Side-chain replacements in a minibinder against RuvC

The target was the crossover junction endodeoxyribonuclease RuvC from Candidatus Uhrbacteria.

Target sequence: MRKHMKKWRRSPTRWRIWMMCRRCLRISSRVLANRMNTTPKVTLGIDPGYDRMGYAVIVGDVGQETLLDVGCIQTEKTDTHAKRLSVIAREVRGLFDTHHPTRLAIETLFFSNNQTTALAVAEARGVVLAIAGAFTVEVIELGPGQVKQSVTGNGAADKQQVQEMIKRILHLKEIPKPDDAADAAAIAWAGLVG

Starting binder: MSRRERFERRLERRMRRALENVRRLEDGASGAFRRIVRKYESMVERELARGPEGRAQAVIYAKFLIVAAEAYLDTLRRLAR

Modelled complex:
């Protein structure tokens, strides 16, 4: 992988991408020393959901950003509601423990015609907020269209337009899958720039 | 009082209890968490003030707050060492 922040991107696998530690910081001395003197922004983006919750982690500032992790938390429809929320909680805590985000970007609650789905999503979102709060992480709530506007310059852009633009911005070889992961990458980037 | 109204009052009581438990932690809530909680608490009140048209929305915000407050306390207990 090459990344916009080429200083971070010694083309390692995702799991070997730069983690903040003293030993790792000796690899690219002058550039990384400047970043050690300021705490880097680590933006966790969450696309709230109950069946699937997208997540993405971007390190660095605008113009220097690198996608560090991206994916999707999935829950089993046959599990109890409590179990499904506990899976979400465990996985989100894992993201905090792994990446130590300095900020969380998350969309405001938006409701579909299906109130049952809206309730479950609201509860899943509550779990995420609680964990961010317990880790004392700054929370950036993004309104309707704000992510689209930030990524494409057009608040009415469709999902495909947003996904193609985030691929270009982050210098990705392909759009992350599933769609929820790609959406979370866009949310993380919008939280970085907003 | 209707079945819906009884459900809504029980939900409100659970929400208030969960939020009160968070407040009793002297070092508990981060500034960001407190700001979001206050925002959504006031959104619940605003939606309830709209009467029947706001009730479904108020329930959604209340569920968010209940889960957030309860999960917050649980996460703090897990982090305590």
């Amino acid at each position: 992988m090459r990344k916009h922040m080429k200083k971070w991107r010694r083309s390692p696998t995702r799991w070997r991408i730069w983690m903040m530690c003293r030993r790792c910081l000796r690899i690219s001395s002058r550039v990384l020393a400047n970043r050690m003197n300021t705490t880097p922004k680590v933006t966790l983006g969450i696309d709230p959901g109950y069946d699937r919750m997208g997540y993405a982690v971007i390190v660095g500032d605008v113009g220097q950003e690198t996608l560090l992790d991206v994916g999707c938390i999935q829950t089993e429809k046959t599990d109890t509601h409590a179990k499904r929320l506990s899976v979400i909680a465990r996985e989100v805590r894992g993201l905090f423990d792994t990446h130590h985000p300095t900020r969380l970007a998350i969309e405001t609650l938006f409701f579909s015609n299906n109130q049952t789905t809206a309730l479950a999503v609201a509860e899943a979102r509550g779990v995420v907020l609680a964990i961010a709060g317990a880790f004392t992480v700054e929370v950036i709530e993004l309104g309707p269209g704000q992510v689209k506007q930030s990524v494409t310059g057009n608040g009415a852009a469709d999902k495909q337009q947003v996904q193609e633009m985030i691929k270009r911005i982050l210098h990705l070889k392909e759009i992350p899958k599933p769609d929820d992961a790609a959406d979370a990458a866009a949310i993380a980037w919008a939280g970085l720039v907003g | 009082m209707s079945r819906r109204e009884r459900f809504e009052r029980r939900l409100e009581r659970r929400m208030r209890r969960a939020l009160e438990n968070v407040r009793r932690l002297e070092d508990g809530a981060s500034g960001a968490f407190r700001r979001i909680v206050r925002k959504y608490e006031s959104m619940v009140e605003r939606e309830l003030a709209r009467g029947p048209e706001g009730r479904a929305q108020a329930v959604i915000y209340a569920k968010f707050l209940i889960v957030a407050a309860e999960a917050y306390l649980d996460t703090l207990r897990r982090l305590a060492r």

Nothing here was measured: all structures and effects on binding are predictions.

Step 1. R4E reversed a charge in the binder's first helix, where Arg4 had no lasting contact with the target. With the starting design as the reference, predicted affinity stayed near baseline. Glu4 made no lasting contact either, which probably explained the indifference, although binder Thr75 picked up target Ile131. The replacement was not kept.

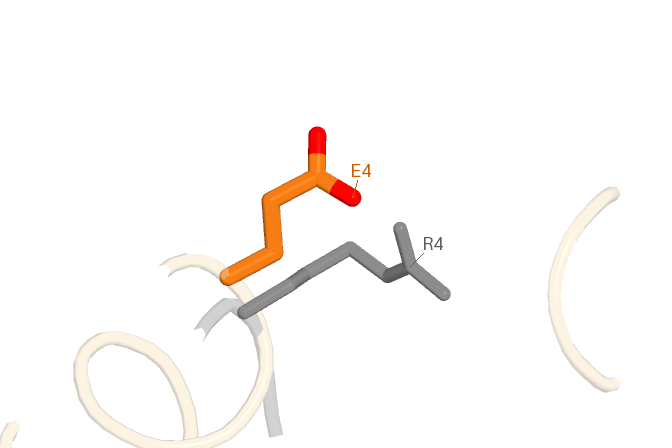
R4E, with no target residue near enough to draw; close-ups show the old side chain in gray, the new one in orange and target residues in blue. Only one of the repeated predictions is pictured each time, with dashes for its possible hydrogen bonds; some don't hold up in repeat predictions, and the text doesn't count them.

Step 2. S30N changed a binder loop residue that rested against target Thr136. The variant was predicted to lose affinity and was dropped. It could not be placed reliably on the target, so its contacts were unknown; the larger amide may have fitted poorly where serine had room.

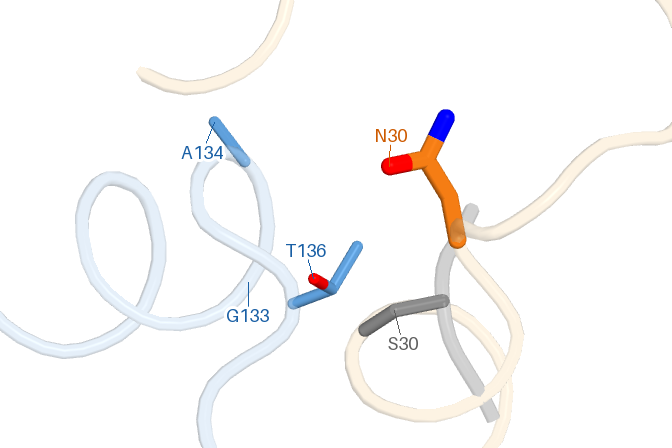
S30N beside target Gly133, Ala134 and Thr136.

Step 3. V67A trimmed a side chain in the binder's third helix that touched target Glu123, Gly126 and Val127. It greatly strengthened predicted binding and became the reference. Ala67 touched only Glu123, so the gain came with less contact at this position. Branched valine may have held the helices apart near Gly126, and alanine is also the better helix former.

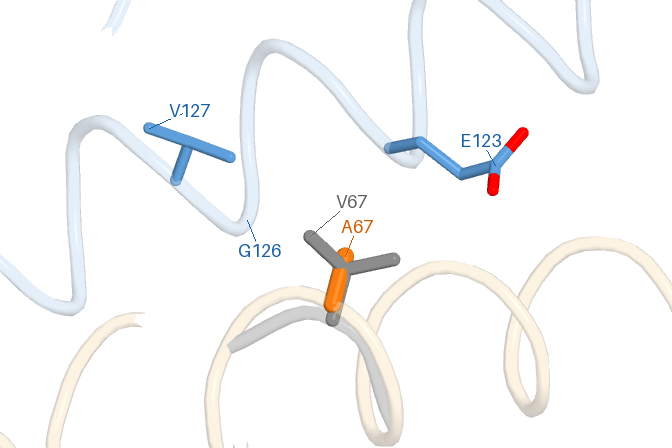
V67A with target Glu123, Gly126 and Val127.

Step 4. F64M, also in the third helix, replaced a ring lying against target Leu109, Ala122, Arg125, Gly126 and Leu129. The call was that binding went up, and this variant became the reference. Met64 retained Ala122, Gly126 and Leu129, while binder Tyr61 gained target Phe111 and binder Thr75 gained target Arg93. Flexible methionine plausibly filled the site while letting its neighbours settle closer.

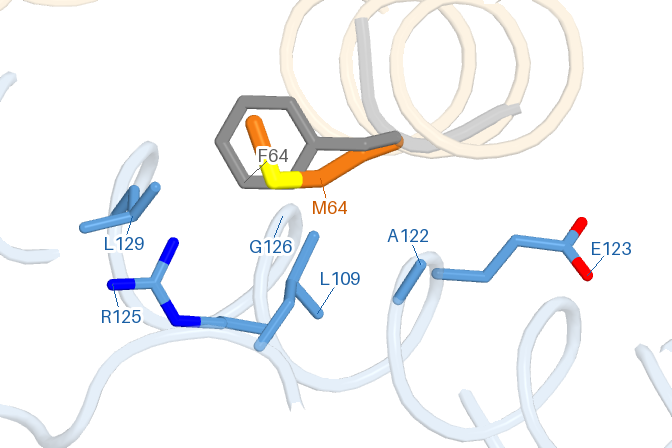
F64M among target Leu109, Ala122, Arg125, Gly126 and Leu129.

Step 5. A56P put proline in the third helix, where Ala56 only grazed target Gln115. Modelled affinity remained about level with the reference, which stood. Pro56 made a backbone hydrogen bond to Gln115, and binder Ser30 and Phe33 regained target Thr136 and Leu129, respectively. These additions brought no clear benefit, perhaps because the site was peripheral.

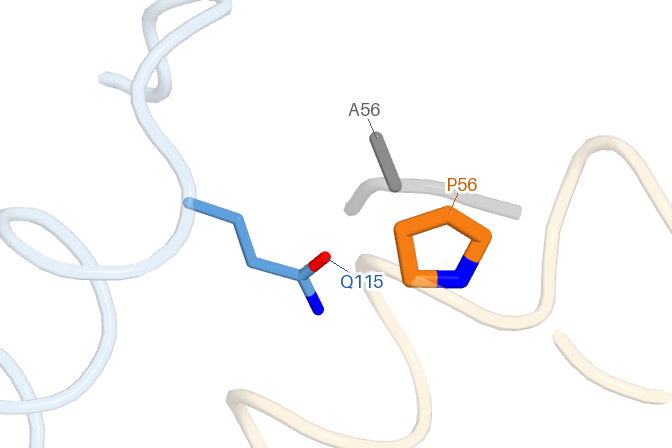
A56P next to target Gln115.

Step 6. F33L removed an aromatic ring in the second helix that covered target Ala130 and Gly133. The variant was predicted to lose a great deal of affinity and was discarded. Leu33 reached only Ala130, and binder Tyr61 lost target Phe111. A broad ring may have suited this flat stretch of small residues better than a branched aliphatic group.

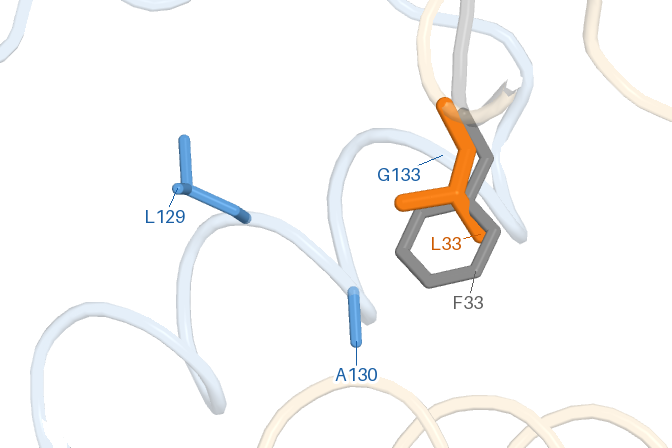
F33L with target Leu129, Ala130 and Gly133.

Step 7. Y40F took the hydroxyl off Tyr40, a second-helix residue that lay against target Glu141 and hydrogen-bonded to both it and Arg125. This sharply weakened predicted binding, and tyrosine stayed. The variant had no trustworthy bound arrangement. Since phenylalanine kept the ring, the missing hydrogen bonds to those charged groups were the likely cause.

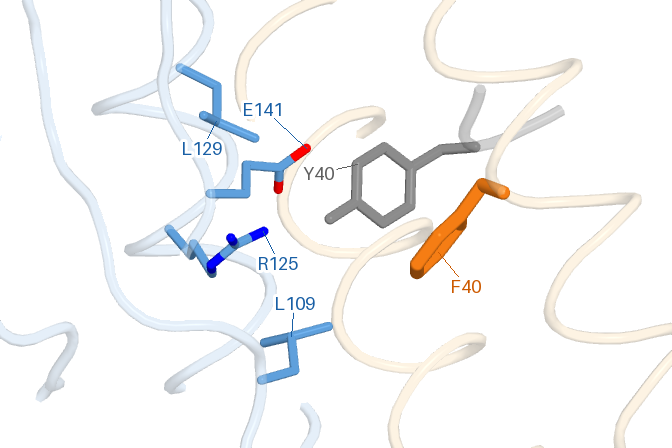
Y40F, overlaid on the earlier design's pose, with target Leu109, Arg125, Leu129 and Glu141.

Step 8. A68H introduced a ring in the third helix, where Ala68 sat against target Gly126. Computed binding was far down, so the replacement was rejected. No dependable complex emerged. Glycine lets a partner helix come very close, and histidine probably needed more space than that approach left.

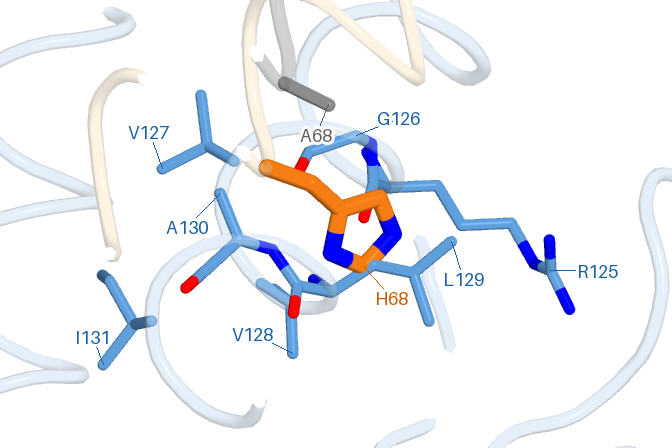
A68H, overlaid on the earlier design's pose, facing target residues Arg125 through Ile131.

Step 9. Y72F removed the hydroxyl from a third-helix ring that covered target Ala130, Gly133 and Ala134. Against the reference, it lowered predicted affinity and was not kept. Phe72 touched the same residues, but binder Ser30 lost its hydrogen bond to the target's Gly133 backbone, and binder Tyr61 lost target Phe111. The hydroxyl may have helped seat the binder indirectly, though the local contacts did not show how.

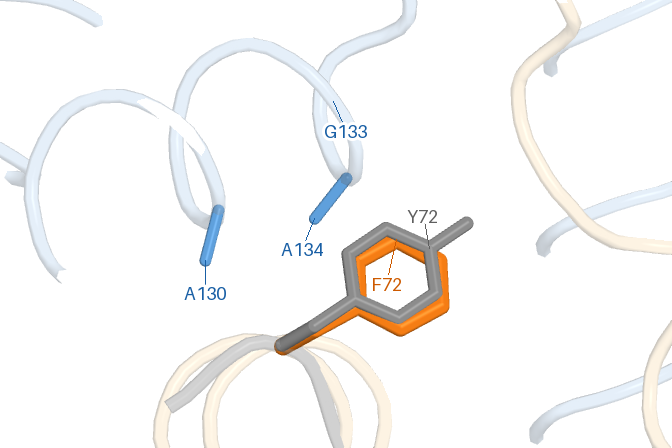
Y72F with target Ala130, Gly133 and Ala134, the old binder overlaid on the new pose.

Step 10. F33W enlarged the ring that lay over target Ala130 and Gly133. The variant was expected to keep roughly the affinity of the reference, so Phe33 remained. Trp33 touched only Ala130, and binder Ser30 gained target Thr136. Leucine had also given up Gly133, so that contact could not explain their different outcomes; aromatic shape or size seemed the likelier requirement.

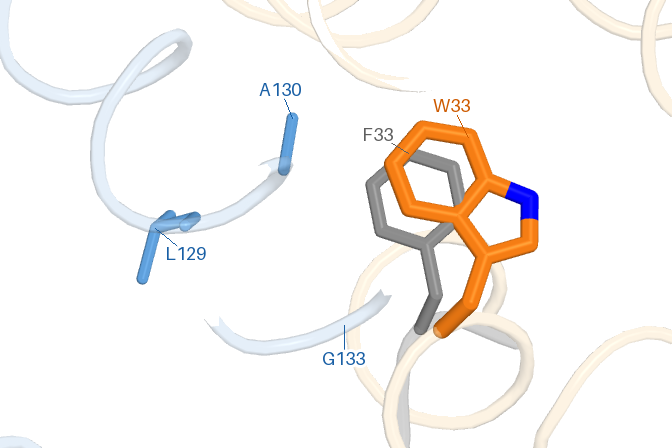
F33W with target Leu129, Ala130 and Gly133.

Step 11. Y72R exchanged the ring over target Ala130, Gly133 and Ala134 for a long, charged chain. It weakened modelled binding severely and was dropped. The variant's position on the target was uncertain. Phenylalanine had cost less, suggesting that this nonpolar patch favored a ring and offered little to a positive charge.

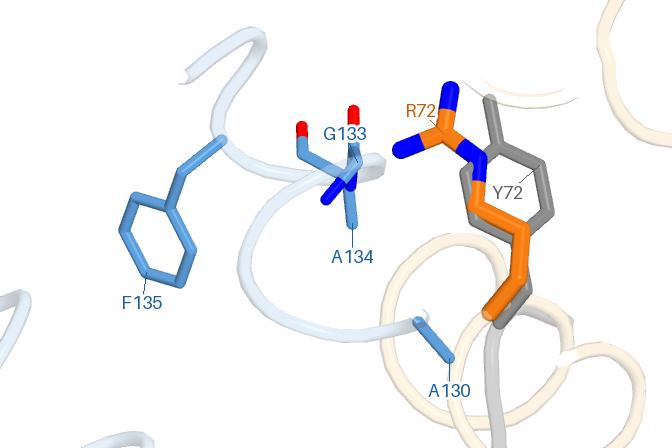
Y72R, overlaid on the earlier design's pose, with target Ala130, Gly133, Ala134 and Phe135.

Step 12. M64A shortened the side chain that met target Ala122, Gly126 and Leu129. The prediction was that binding fell steeply, and methionine was retained. No reliable pose was found. Alanine presumably left a cavity: taken with step 4, this suggested a site that needed hydrophobic bulk but accommodated a flexible chain better than a rigid ring.

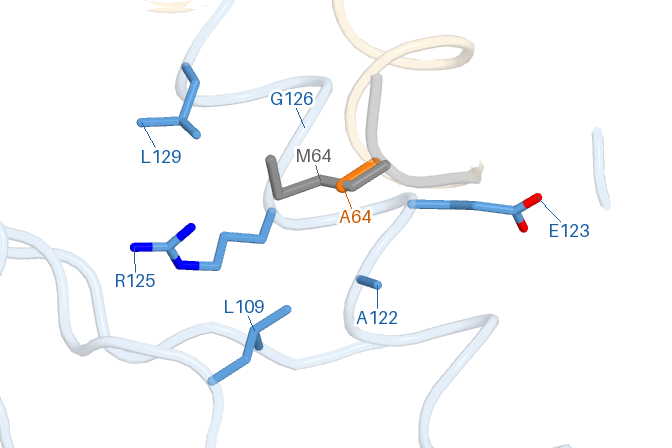
M64A among target Leu109, Ala122, Arg125, Gly126 and Leu129.

Step 13. K63Y replaced a third-helix lysine that ran along target Leu119 and Glu123. Predicted affinity held near baseline, and the reference stood. Tyr63 touched the same residues, suggesting that side-chain surface mattered more here than charge. Binder Tyr61 lost target Phe111 without evident cost, so that loss alone was a poor explanation for steps 6 and 9.

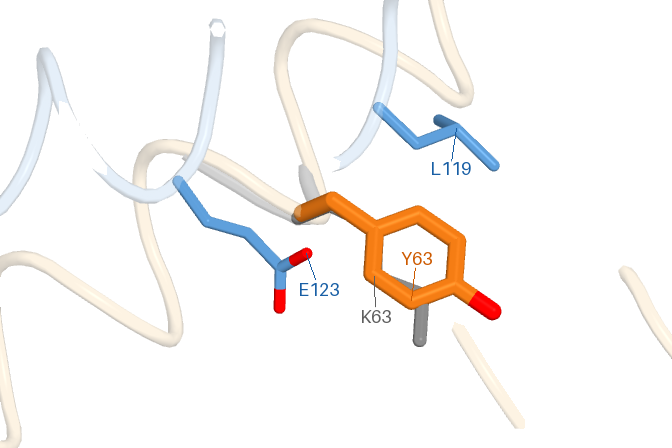
K63Y alongside target Leu119 and Glu123.

Step 14. Y61A removed a third-helix ring that contacted target Leu109 and Phe111. The variant was computed to lose much of its affinity and was set aside. Its bound arrangement could not be established. Alanine was probably too short to cover these hydrophobic loop residues, and the ring may also have supported the binder's own fold.

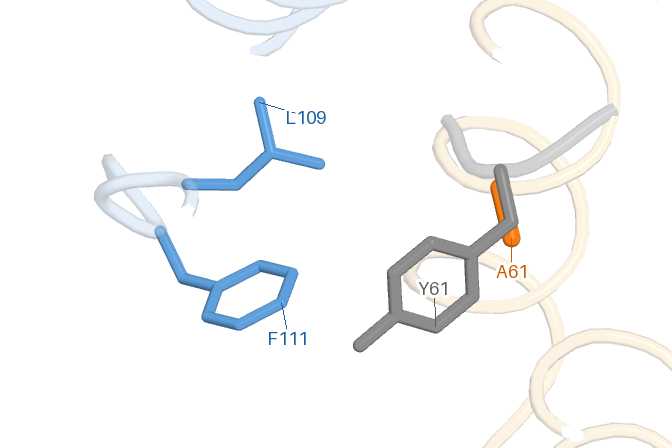
Y61A, overlaid on the earlier design's pose, with target Leu109 and Phe111.

Step 15. L76R placed a charge late in the third helix, where Leu76 touched target Ala134. It strengthened predicted binding and became the reference. Arg76 still touched Ala134 and made no new salt bridge to the target, so the contacts did not explain the gain. Its aliphatic stem may have stood in for leucine while the charged tip faced solvent.

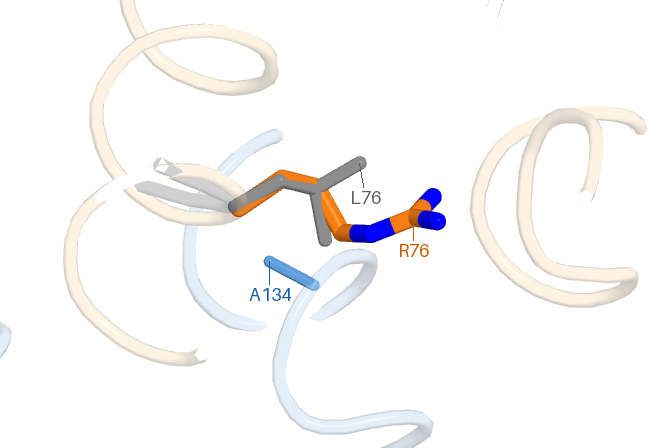
L76R next to target Ala134.

Step 16. Q57E turned an amide into an acid in the third helix, where Gln57 leaned on target Phe111. The call was that binding stayed about flat, and glutamine was kept. Glu57 still met Phe111, so the contact probably depended on the shape the two side chains share.

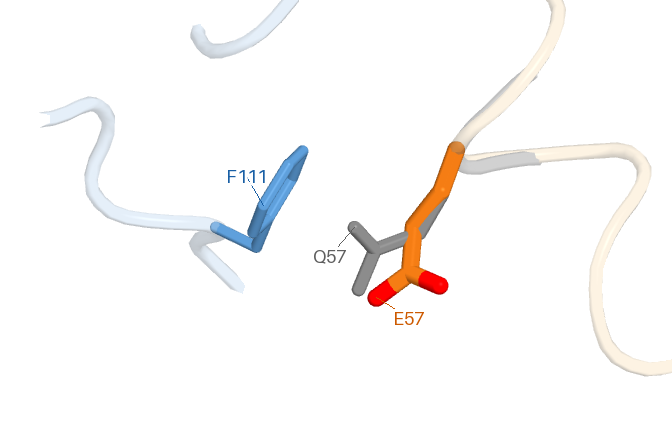
Q57E next to target Phe111.

The best design was the reference from step 15, which carried V67A, F64M and L76R and was predicted to bind far better than the start, with a confidently modelled interface.

Final binder: MSRRERFERRLERRMRRALENVRRLEDGASGAFRRIVRKYESMVERELARGPEGRAQAVIYAKMLIAAAEAYLDTRRRLAR

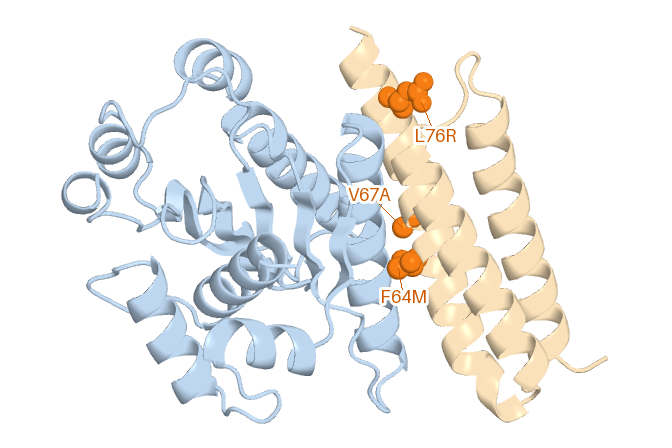
The whole final complex, with the target in pale blue, the binder in pale orange and side chains that differ from the start as orange spheres.

For this target, the predictions favored a close fit against the helix running through Ala122 to Phe135. Near the target's Gly126, they favored alanine at binder positions 67 and 68, with flexible, hydrophobic methionine at 64. The flat patch around target Ala130 and Gly133 called for aromatic rings: phenylalanine or tryptophan at binder position 33, and tyrosine at 72. Binder Tyr40 supplied a hydroxyl for target Arg125 and Glu141, and binder Tyr61 covered target Leu109 and Phe111. Serine was preferred to asparagine at binder position 30, and arginine to leucine at 76, while positions 4, 56, 57 and 63 tolerated the replacements tried.

The changes to avoid, by these predictions, were extra bulk at binder positions 67 or 68, shrinking 61 or 64 to alanine, giving up the ring at 33 or 72, and removing the hydroxyl at 40 or 72.